# Nanobody variants against archaeal NusA

The target is the probable transcription termination protein NusA, from Archaea.

Target sequence: MPEITLTQNEIGLIARFQSITRATVRDCIIEGDEGVTFVVGSSDVGRAIGKKGANIKQASKVLKKEVHVVAYSEDPVKFIKNVMYPIKPKTINIEGKNSKTIAKVSVEARDRGSAIGSRGKNIHRLRNIVIRHHNIDDVTII

Starting nanobody, numbered sequentially along its chain: QVQLQESGGGLVQAGGSLRLSCAASGNTSGLILMGWYRQAPGKEREFVAAIQSNGITYYADSVKGRFTISRDNAKNTVYLQMNSLKPEDTAVYYCASIDNGYWGQGTQVTVSS

Computed backbone of the complex, before any changes:
């Protein structure tokens, strides 16, 4: 498992999110000034979201950020699917190349723009989250 | 209330190692996210490492690969193994219950060149 490095801001966000939701957080990824993603174990997703979204809404209010929750999976293919939600990839292939492990992801043509995002925002987010949790060196939309 | 007591600080030459301990006492049942911060003279307190009660660990980039955090939940004790110490690691090191806001009094670590 890759070691997770965090800044002081990220550890503070984890502490506050755990206090609000009682979900144990695995990771926190800050996405600009307005967004944050928390990676939680699959058994903690219910606590992280809460009934009718009450916990995630309270967390968003307290943190003053758009909060996203991603379920961790030991299966890197499943984890990539979880991160990409609501976009559903067509295929995900994990391949070795030049001593690197690369996840190659295809999507429907209509979803390609969203999967990459403005200025590559979404593909960069996907890469960052995936490489922190799996032995994968890069993720590409093919 | 929870009391956090650090130990294991001292003077060490660059390249050396120290092991810090943080013993928790009092009502320890809610100690989930524990960790270490440090503060050098004239600087703000900064995050060093943290550990969840389930063993998940986090590190500041500046200490990754050199420091290892661990815990013994039965003893209510958190450890920081500090290897390959550098003069810039010189600071007062504080144990914290991060999600509850409890802090120890700190232990001095001095790394001589």
């Amino acid at each position: 498992m890759p070691e997770i490095t965090l800044t002081q801001n990220e550890i503070g966000l984890i502490a506050r999110f755990q206090s609000i939701t009682r979900a144990t957080v695995r990771d926190c990824i800050i996405e600009g000034d307005e967004g944050v993603t928390f990676v939680v174990g699959s058994s903690d997703v219910g606590r992280a979201i809460g009934k009718k979204g009450a916990n995630i809404k309270q967390a968003s209010k307290v943190l003053k950020k758009e909060v996203h929750v991603v379920a961790y999976s030991e299966d890197p293919v499943k984890f990539i699917k979880n991160v990409m939600y609501p976009i559903k990839p067509k295929t995900i292939n994990i391949e070795g190349k030049n001593s690197k492990t690369i996840a190659k992801v295809s999507v429907e043509a209509r979803d390609r723009g969203s999967a990459i995002g403005s200025r590559g925002k979404n593909i960069h987010r996907l890469r960052n989250i995936v490489i922190r949790h799996h032995n994968i060196d890069d993720v590409t939309i093919i | 209330q929870v009391q956090l007591q650090e130990s294991g600080g001292g003077l060490v030459q660059a390249g050396g190692s120290l092991r810090l301990s943080c013993a928790a006492s009092g009502n320890t049942s809610g100690l989930i996210l524990m960790g270490w911060y440090r503060q050098a003279p004239g600087k703000e307190r900064e995050f060093v490492a943290a550990i969840q009660s389930n063993g998940i660990t986090y590190y500041a980039d500046s200490v990754k690969g050199r420091f290892t955090i661990s815990r013994d939940n039965a003893k209510n004790t958190v450890y920081l193994q500090m290897n390959s110490l550098k003069p810039e690691d010189t600071a007062v090191y504080y144990c914290a219950s991060i999600d509850n806001g409890y802090w120890g009094q700190g232990t001095q670590v001095t790394v001589s060149s």

All structures and binding outcomes here are predictions from modeled complexes, not measurements.

## Step 1: Y59T

Binder Tyr59, in CDR2, rests against target Glu3 and forms backbone hydrogen bonds with target Ile4 and Leu6. Set against the starting design, Y59T shows superior predicted binding and becomes the running best. Threonine keeps the backbone pairing and adds a hydrogen bond to Glu3, a plausible source of the gain.

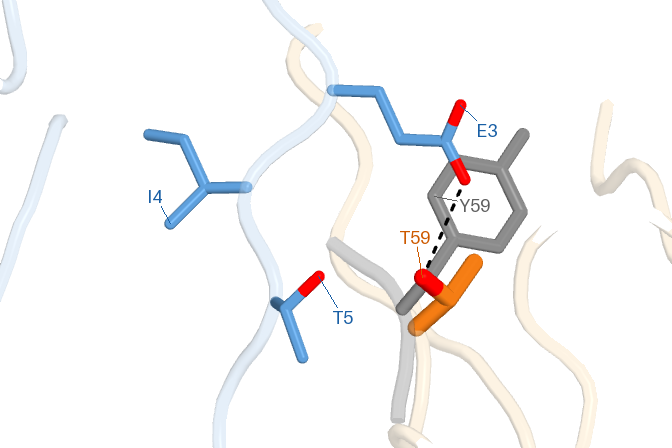
Y59T beside target Glu3, Ile4 and Thr5, with the old side chain gray, the new one orange and target residues blue. The close-ups each come from a single predicted structure, whose polar contacts are dashed; only those that persist from model to model count as bonds in the text.

## Step 2: Q52L

Binder Gln52, in CDR2, touches target Thr24 and hydrogen-bonds to target Gln18 and the Val25 backbone. Checked in silico, Q52L looks like a large downgrade. No reliable binding arrangement emerges, possibly because leucine's side chain can make neither hydrogen bond.

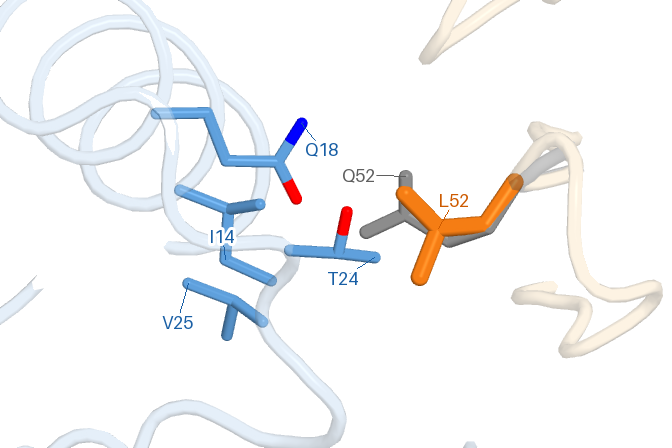
Q52L overlaid on the earlier pose, near target Gln18, Thr24 and Val25.

## Step 3: I32R, T57P, Y58N, T59Y

Binder Ile32, in CDR1, grazes target Gln18 and Thr24. In CDR2, Thr57 and Thr59 pair with the target backbone around Ile4. Binder Tyr58 contacts target Ile4, Leu6, Ile11 and Ile14 and hydrogen-bonds to the Val25 and Arg26 backbones.

Relative to the running best, this variant is predicted to bind about the same, and it is set aside. It docks differently, however: binder Arg32 bonds to the target backbone at Ile4 and Arg26, while binder Asn58 and Tyr59 reach target Arg16. The result therefore says little about these mutations in the original pose.

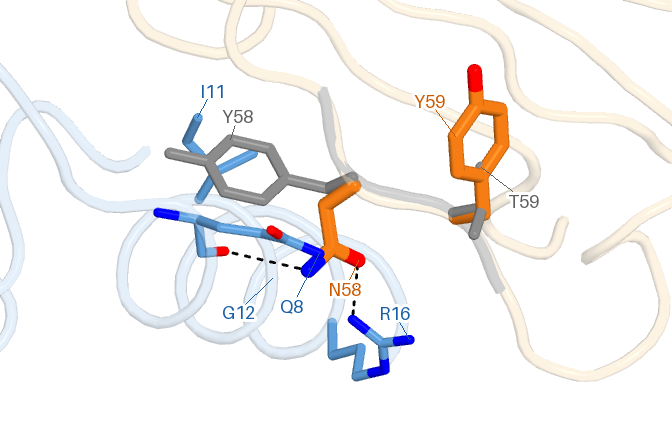
Y58N and T59Y near target Gln8, Ile11, Gly12 and Arg16, with the old binder overlaid on the new pose.

## Step 4: T57F, Y58I

Binder Thr57 pairs with the backbone of target Ile4, and binder Tyr58 covers the neighboring hydrophobic patch. Together, T57F and Y58I severely compromise predicted affinity, leaving no dependable complex. Losing the ring at 58 may matter, though neither mutation is tested alone.

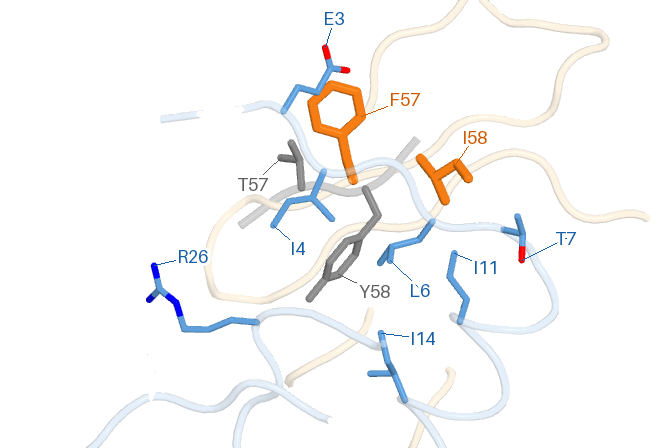
Y58I and T57F near target Ile4, Leu6, Ile11 and Ile14.

## Step 5: I32Q, N54D, T59Y, I98L

Binder Ile32 and Asn54 (CDR2) skim target Thr24, binder Thr59 bonds to target Glu3, and Ile98 in CDR3 touches target Ile11. The predicted effect of these mutations is roughly neutral, and none is kept. Binder Gln32 gains a hydrogen bond to Thr24, Leu98 still touches Ile11, and Tyr59 loses the Glu3 bond. Gains and losses may cancel.

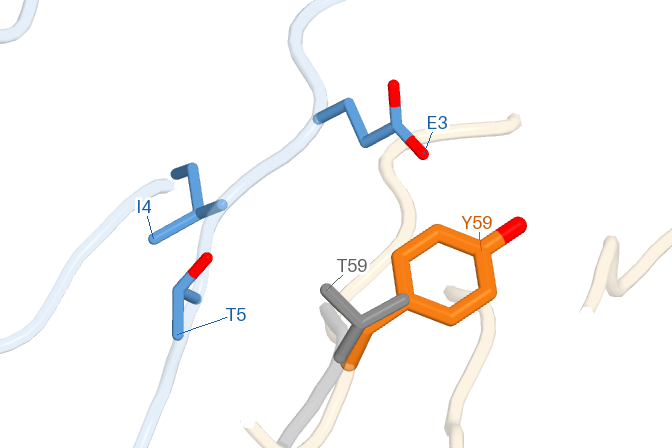
T59Y beside target Glu3, Ile4 and Thr5.

## Step 6: A50Y

Binder Ala50, in CDR2, lies just within reach of target Ile11. Set against the running best, A50Y shows far inferior predicted binding. The model cannot place it convincingly, which suggests there is too little room for a large ring.

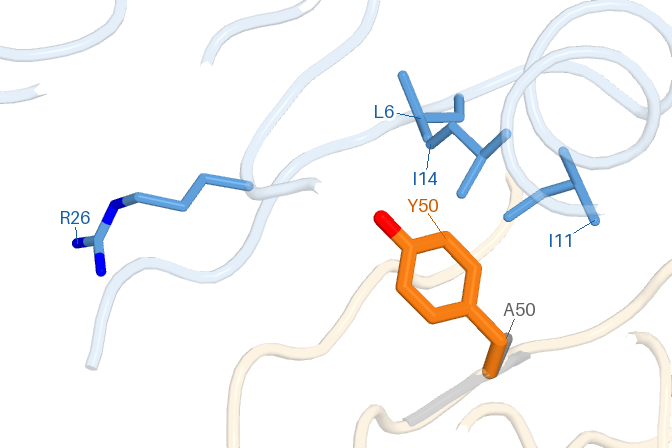
A50Y overlaid on the earlier pose, near target Leu6, Ile11, Ile14 and Arg26.

## Step 7: I56Y, D99E

Binder Ile56, in CDR2, leans on target Arg26, while Asp99 in CDR3 touches target Ala15 and bonds to Gln18. Checked in silico, the pair looks like an upgrade, and both mutations join Y59T in the running best. Tyr56 spreads across target Thr24, Val25 and Arg26, whereas Glu99 keeps Ala15 but loses the Gln18 bond. The broader aromatic contact could explain the gain, but the two effects are not separated.

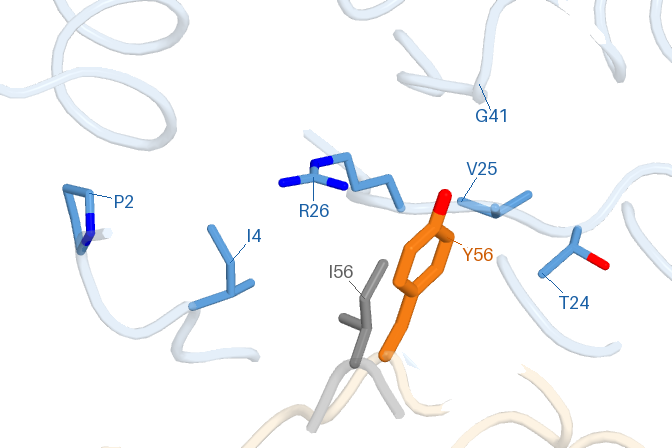
I56Y near target Thr24, Val25 and Arg26.

## Step 8: A50I, Q52Y, Y58K, I98L

Binder Ala50 and Tyr58 contact target Ile11, which binder Ile98 only brushes, and Gln52 bonds to target Gln18 and Val25. Relative to the running best, the combination is predicted to bind far worse, with no trustworthy docking. Crowding, lost hydrogen bonds and a charge on the hydrophobic patch are all possible causes.

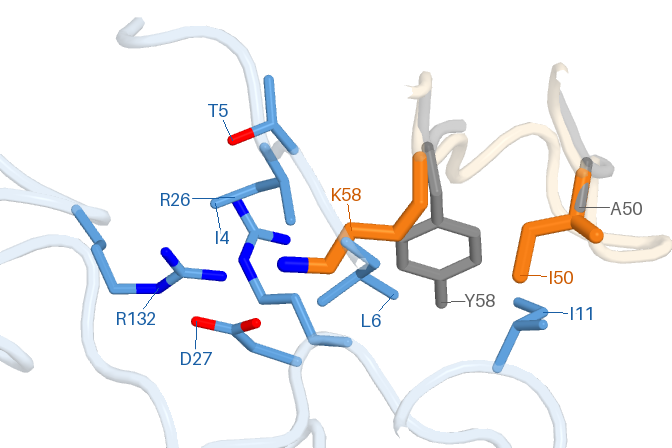
Y58K and A50I overlaid on the earlier pose, near target Ile4, Leu6, Ile11 and Arg26.

## Step 9: Y58F

Binder Tyr58 lies against target Ile4, Leu6, Ile11, Ile14 and Arg26 and bonds to the Val25 backbone. Introduced into the binder, Y58F roughly conserves predicted affinity, so the running best retains tyrosine. Phenylalanine loses the hydrogen bond but keeps all that packing, suggesting that the ring matters more than its hydroxyl.

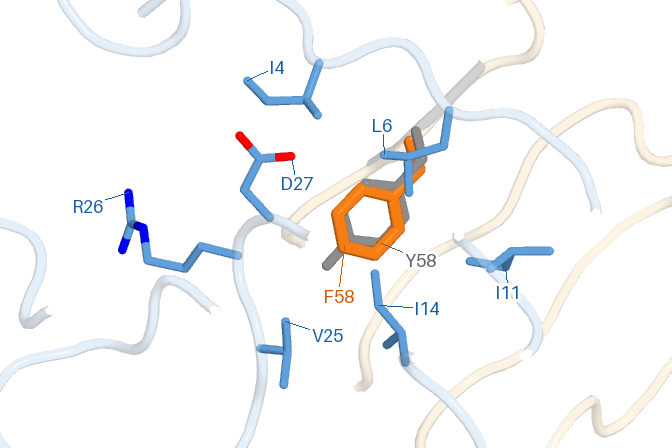
Y58F among target Ile4, Leu6, Ile11, Ile14, Val25 and Arg26.

## Step 10: Q52F, Y58R

Binder Gln52 bonds to target Gln18 and Val25, and binder Tyr58 covers the hydrophobic patch. Judged against the running best, the effect of Q52F with Y58R is a large reduction in predicted binding. No credible pose results, perhaps because a polar site receives a hydrophobic ring while a hydrophobic site receives a charge.

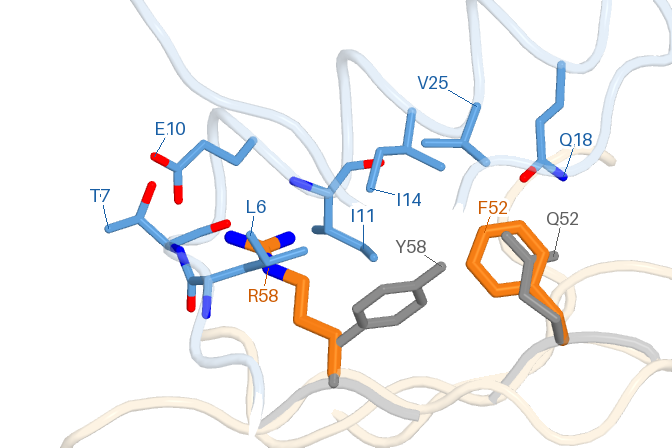
Y58R and Q52F overlaid on the earlier pose, near target Leu6, Ile11, Ile14 and Gln18.

## Step 11: Q52L

Q52L now enters a binder carrying Tyr56 and Glu99, in which Gln52 still bonds to target Gln18 and Val25. Set against the running best, its predicted binding is far inferior, again without a settled pose. The added packing at 56 apparently cannot make up for losing glutamine.

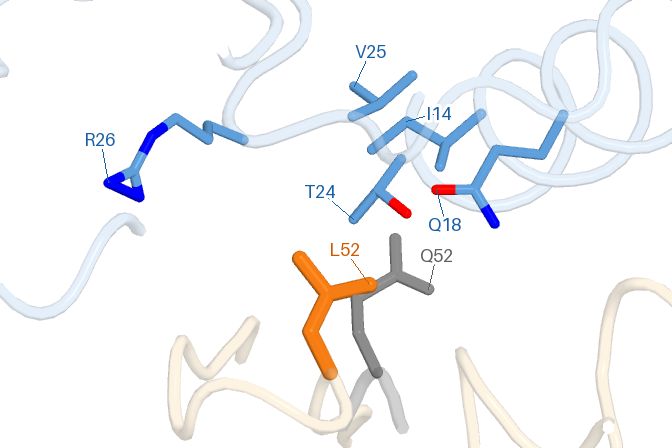
Q52L near target Ile14, Gln18, Thr24, Val25 and Arg26.

## Step 12: L33M, N54H, Y58T, T59L

Binder Leu33, in CDR1, contacts target Ile11 and Ala15. In CDR2, Asn54 grazes target Thr24, Tyr58 covers the hydrophobic patch, and Thr59 bonds to target Glu3. Checked in silico, this set looks like a steep downgrade. There is no reliable structure to explain why, although losing the ring at 58 and the hydroxyl at 59 could contribute.

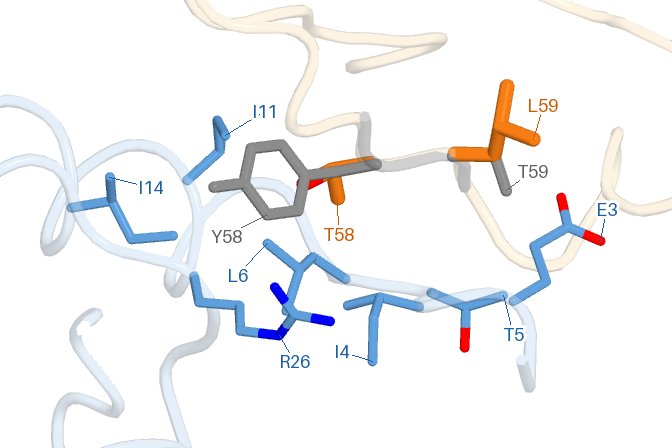
Y58T and T59L overlaid on the earlier pose, near target Glu3, Ile4, Leu6 and Ile11.

## Step 13: N54D, Y56F, Y58F, E99L

Binder Asn54 lightly meets target Thr24, binder Tyr56 and Tyr58 both contact target Arg26, and binder Glu99 touches target Ala15. Relative to the running best, this variant is predicted to bind better, and all four mutations are carried forward.

Asp54 forms a salt bridge with Arg26, both phenylalanines contact target Ile4 and Arg26, and Leu99 lies against Ala15 and Gln18 on the target helix. Binder Leu33 loses its contacts with that helix. Charge pairing and hydrophobic packing may both help, but no mutation earns sole credit: N54D and Y58F each appear earlier in neutral variants, and Asp54 makes no salt bridge in step 5.

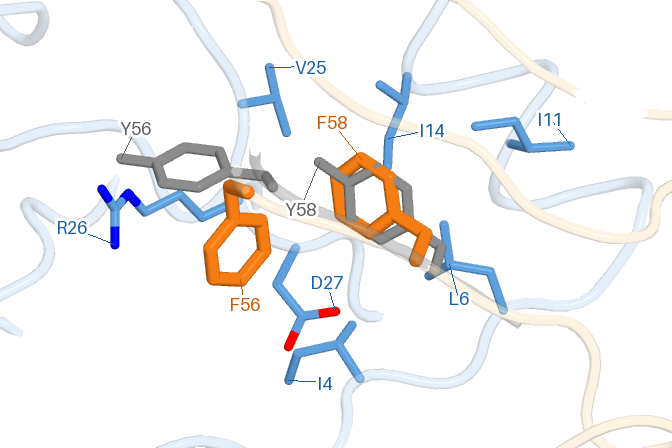
Y58F and Y56F near target Ile4, Leu6, Ile14 and Arg26.

## Step 14: Q52F, F56W, T59I, L99Y

Binder Gln52 bonds to target Gln18 and Val25, and Thr59 to target Glu3. Binder Phe56 contacts target Ile4 and Arg26, and Leu99 target Ala15 and Gln18. Introduced together, these mutations compromise predicted affinity and are dropped.

Trp56 additionally reaches target Pro2, Tyr72 and His133, and Tyr99 bonds to the Val25 backbone. However, the side-chain hydrogen bonds from binder positions 52 and 59 vanish, which may outweigh the wider contact.

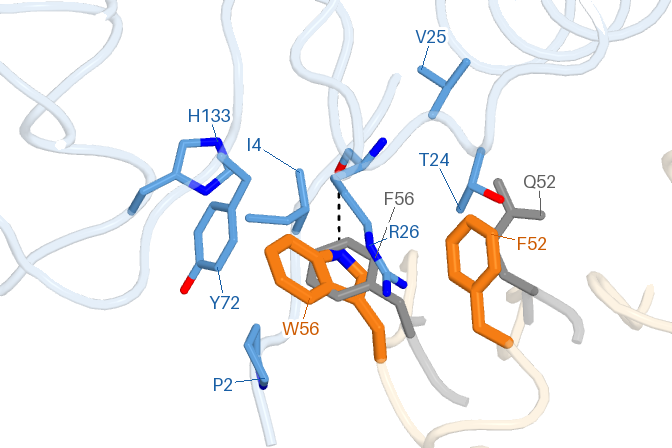
F56W and Q52F near target Pro2, Ile4, Thr24, Arg26, Tyr72 and His133.

## Step 15: A50E

Binder Ala50 makes only glancing contact with target Ile11. The effect of A50E, judged against the running best, is a large reduction in predicted binding, with no well-defined complex. As with tyrosine, size is a likely problem, and burying a charge could add to it.

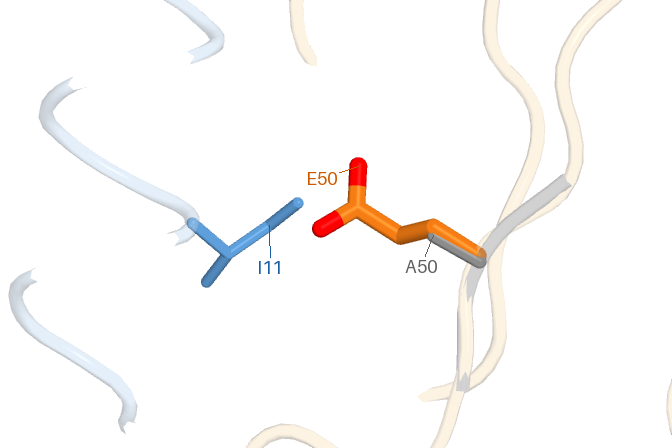
A50E overlaid on the earlier pose, beside target Ile11.

## The overall best design

The step 13 variant is the overall best and is predicted to bind far better than the start. Its net mutations are N54D, I56F, Y58F, Y59T and D99L.

Final sequence: QVQLQESGGGLVQAGGSLRLSCAASGNTSGLILMGWYRQAPGKEREFVAAIQSDGFTFTADSVKGRFTISRDNAKNTVYLQMNSLKPEDTAVYYCASILNGYWGQGTQVTVSS

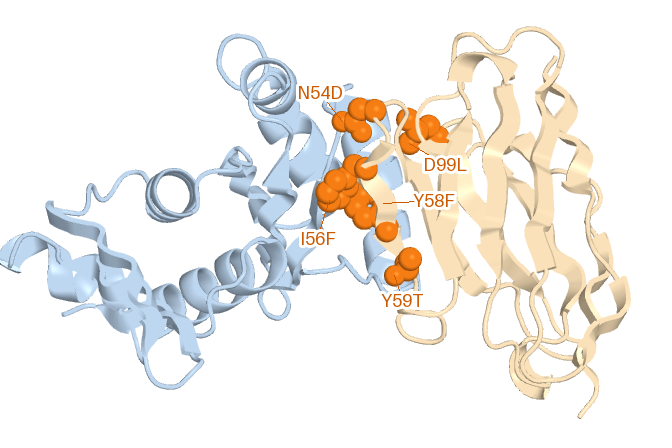
The final complex, with the target pale blue, the binder pale orange and side chains that differ from the start as orange spheres.

## What NusA wants from a binder

The predictions favor an interface carried by CDR2. Binder position 58 suits an aromatic ring over target Ile4, Leu6 and Ile14, with the hydroxyl optional. Binder Gln52 supplies hydrogen bonds to target Gln18 and Val25, and Thr59 combines backbone pairing with a bond to target Glu3. An aromatic at 56 and aspartate at 54, both facing target Arg26, and leucine at 99 against the helix are also favored, though only as parts of combinations. Framework Phe47 and Lys64, never varied, add modeled contacts with target Gln8 and Thr5, respectively.

The predictions argue against bulk or charge at binder position 50 and against hydrophobic replacements for Gln52. They also caution against removing the ring at 58, since every combination that does so either fares far worse or docks differently.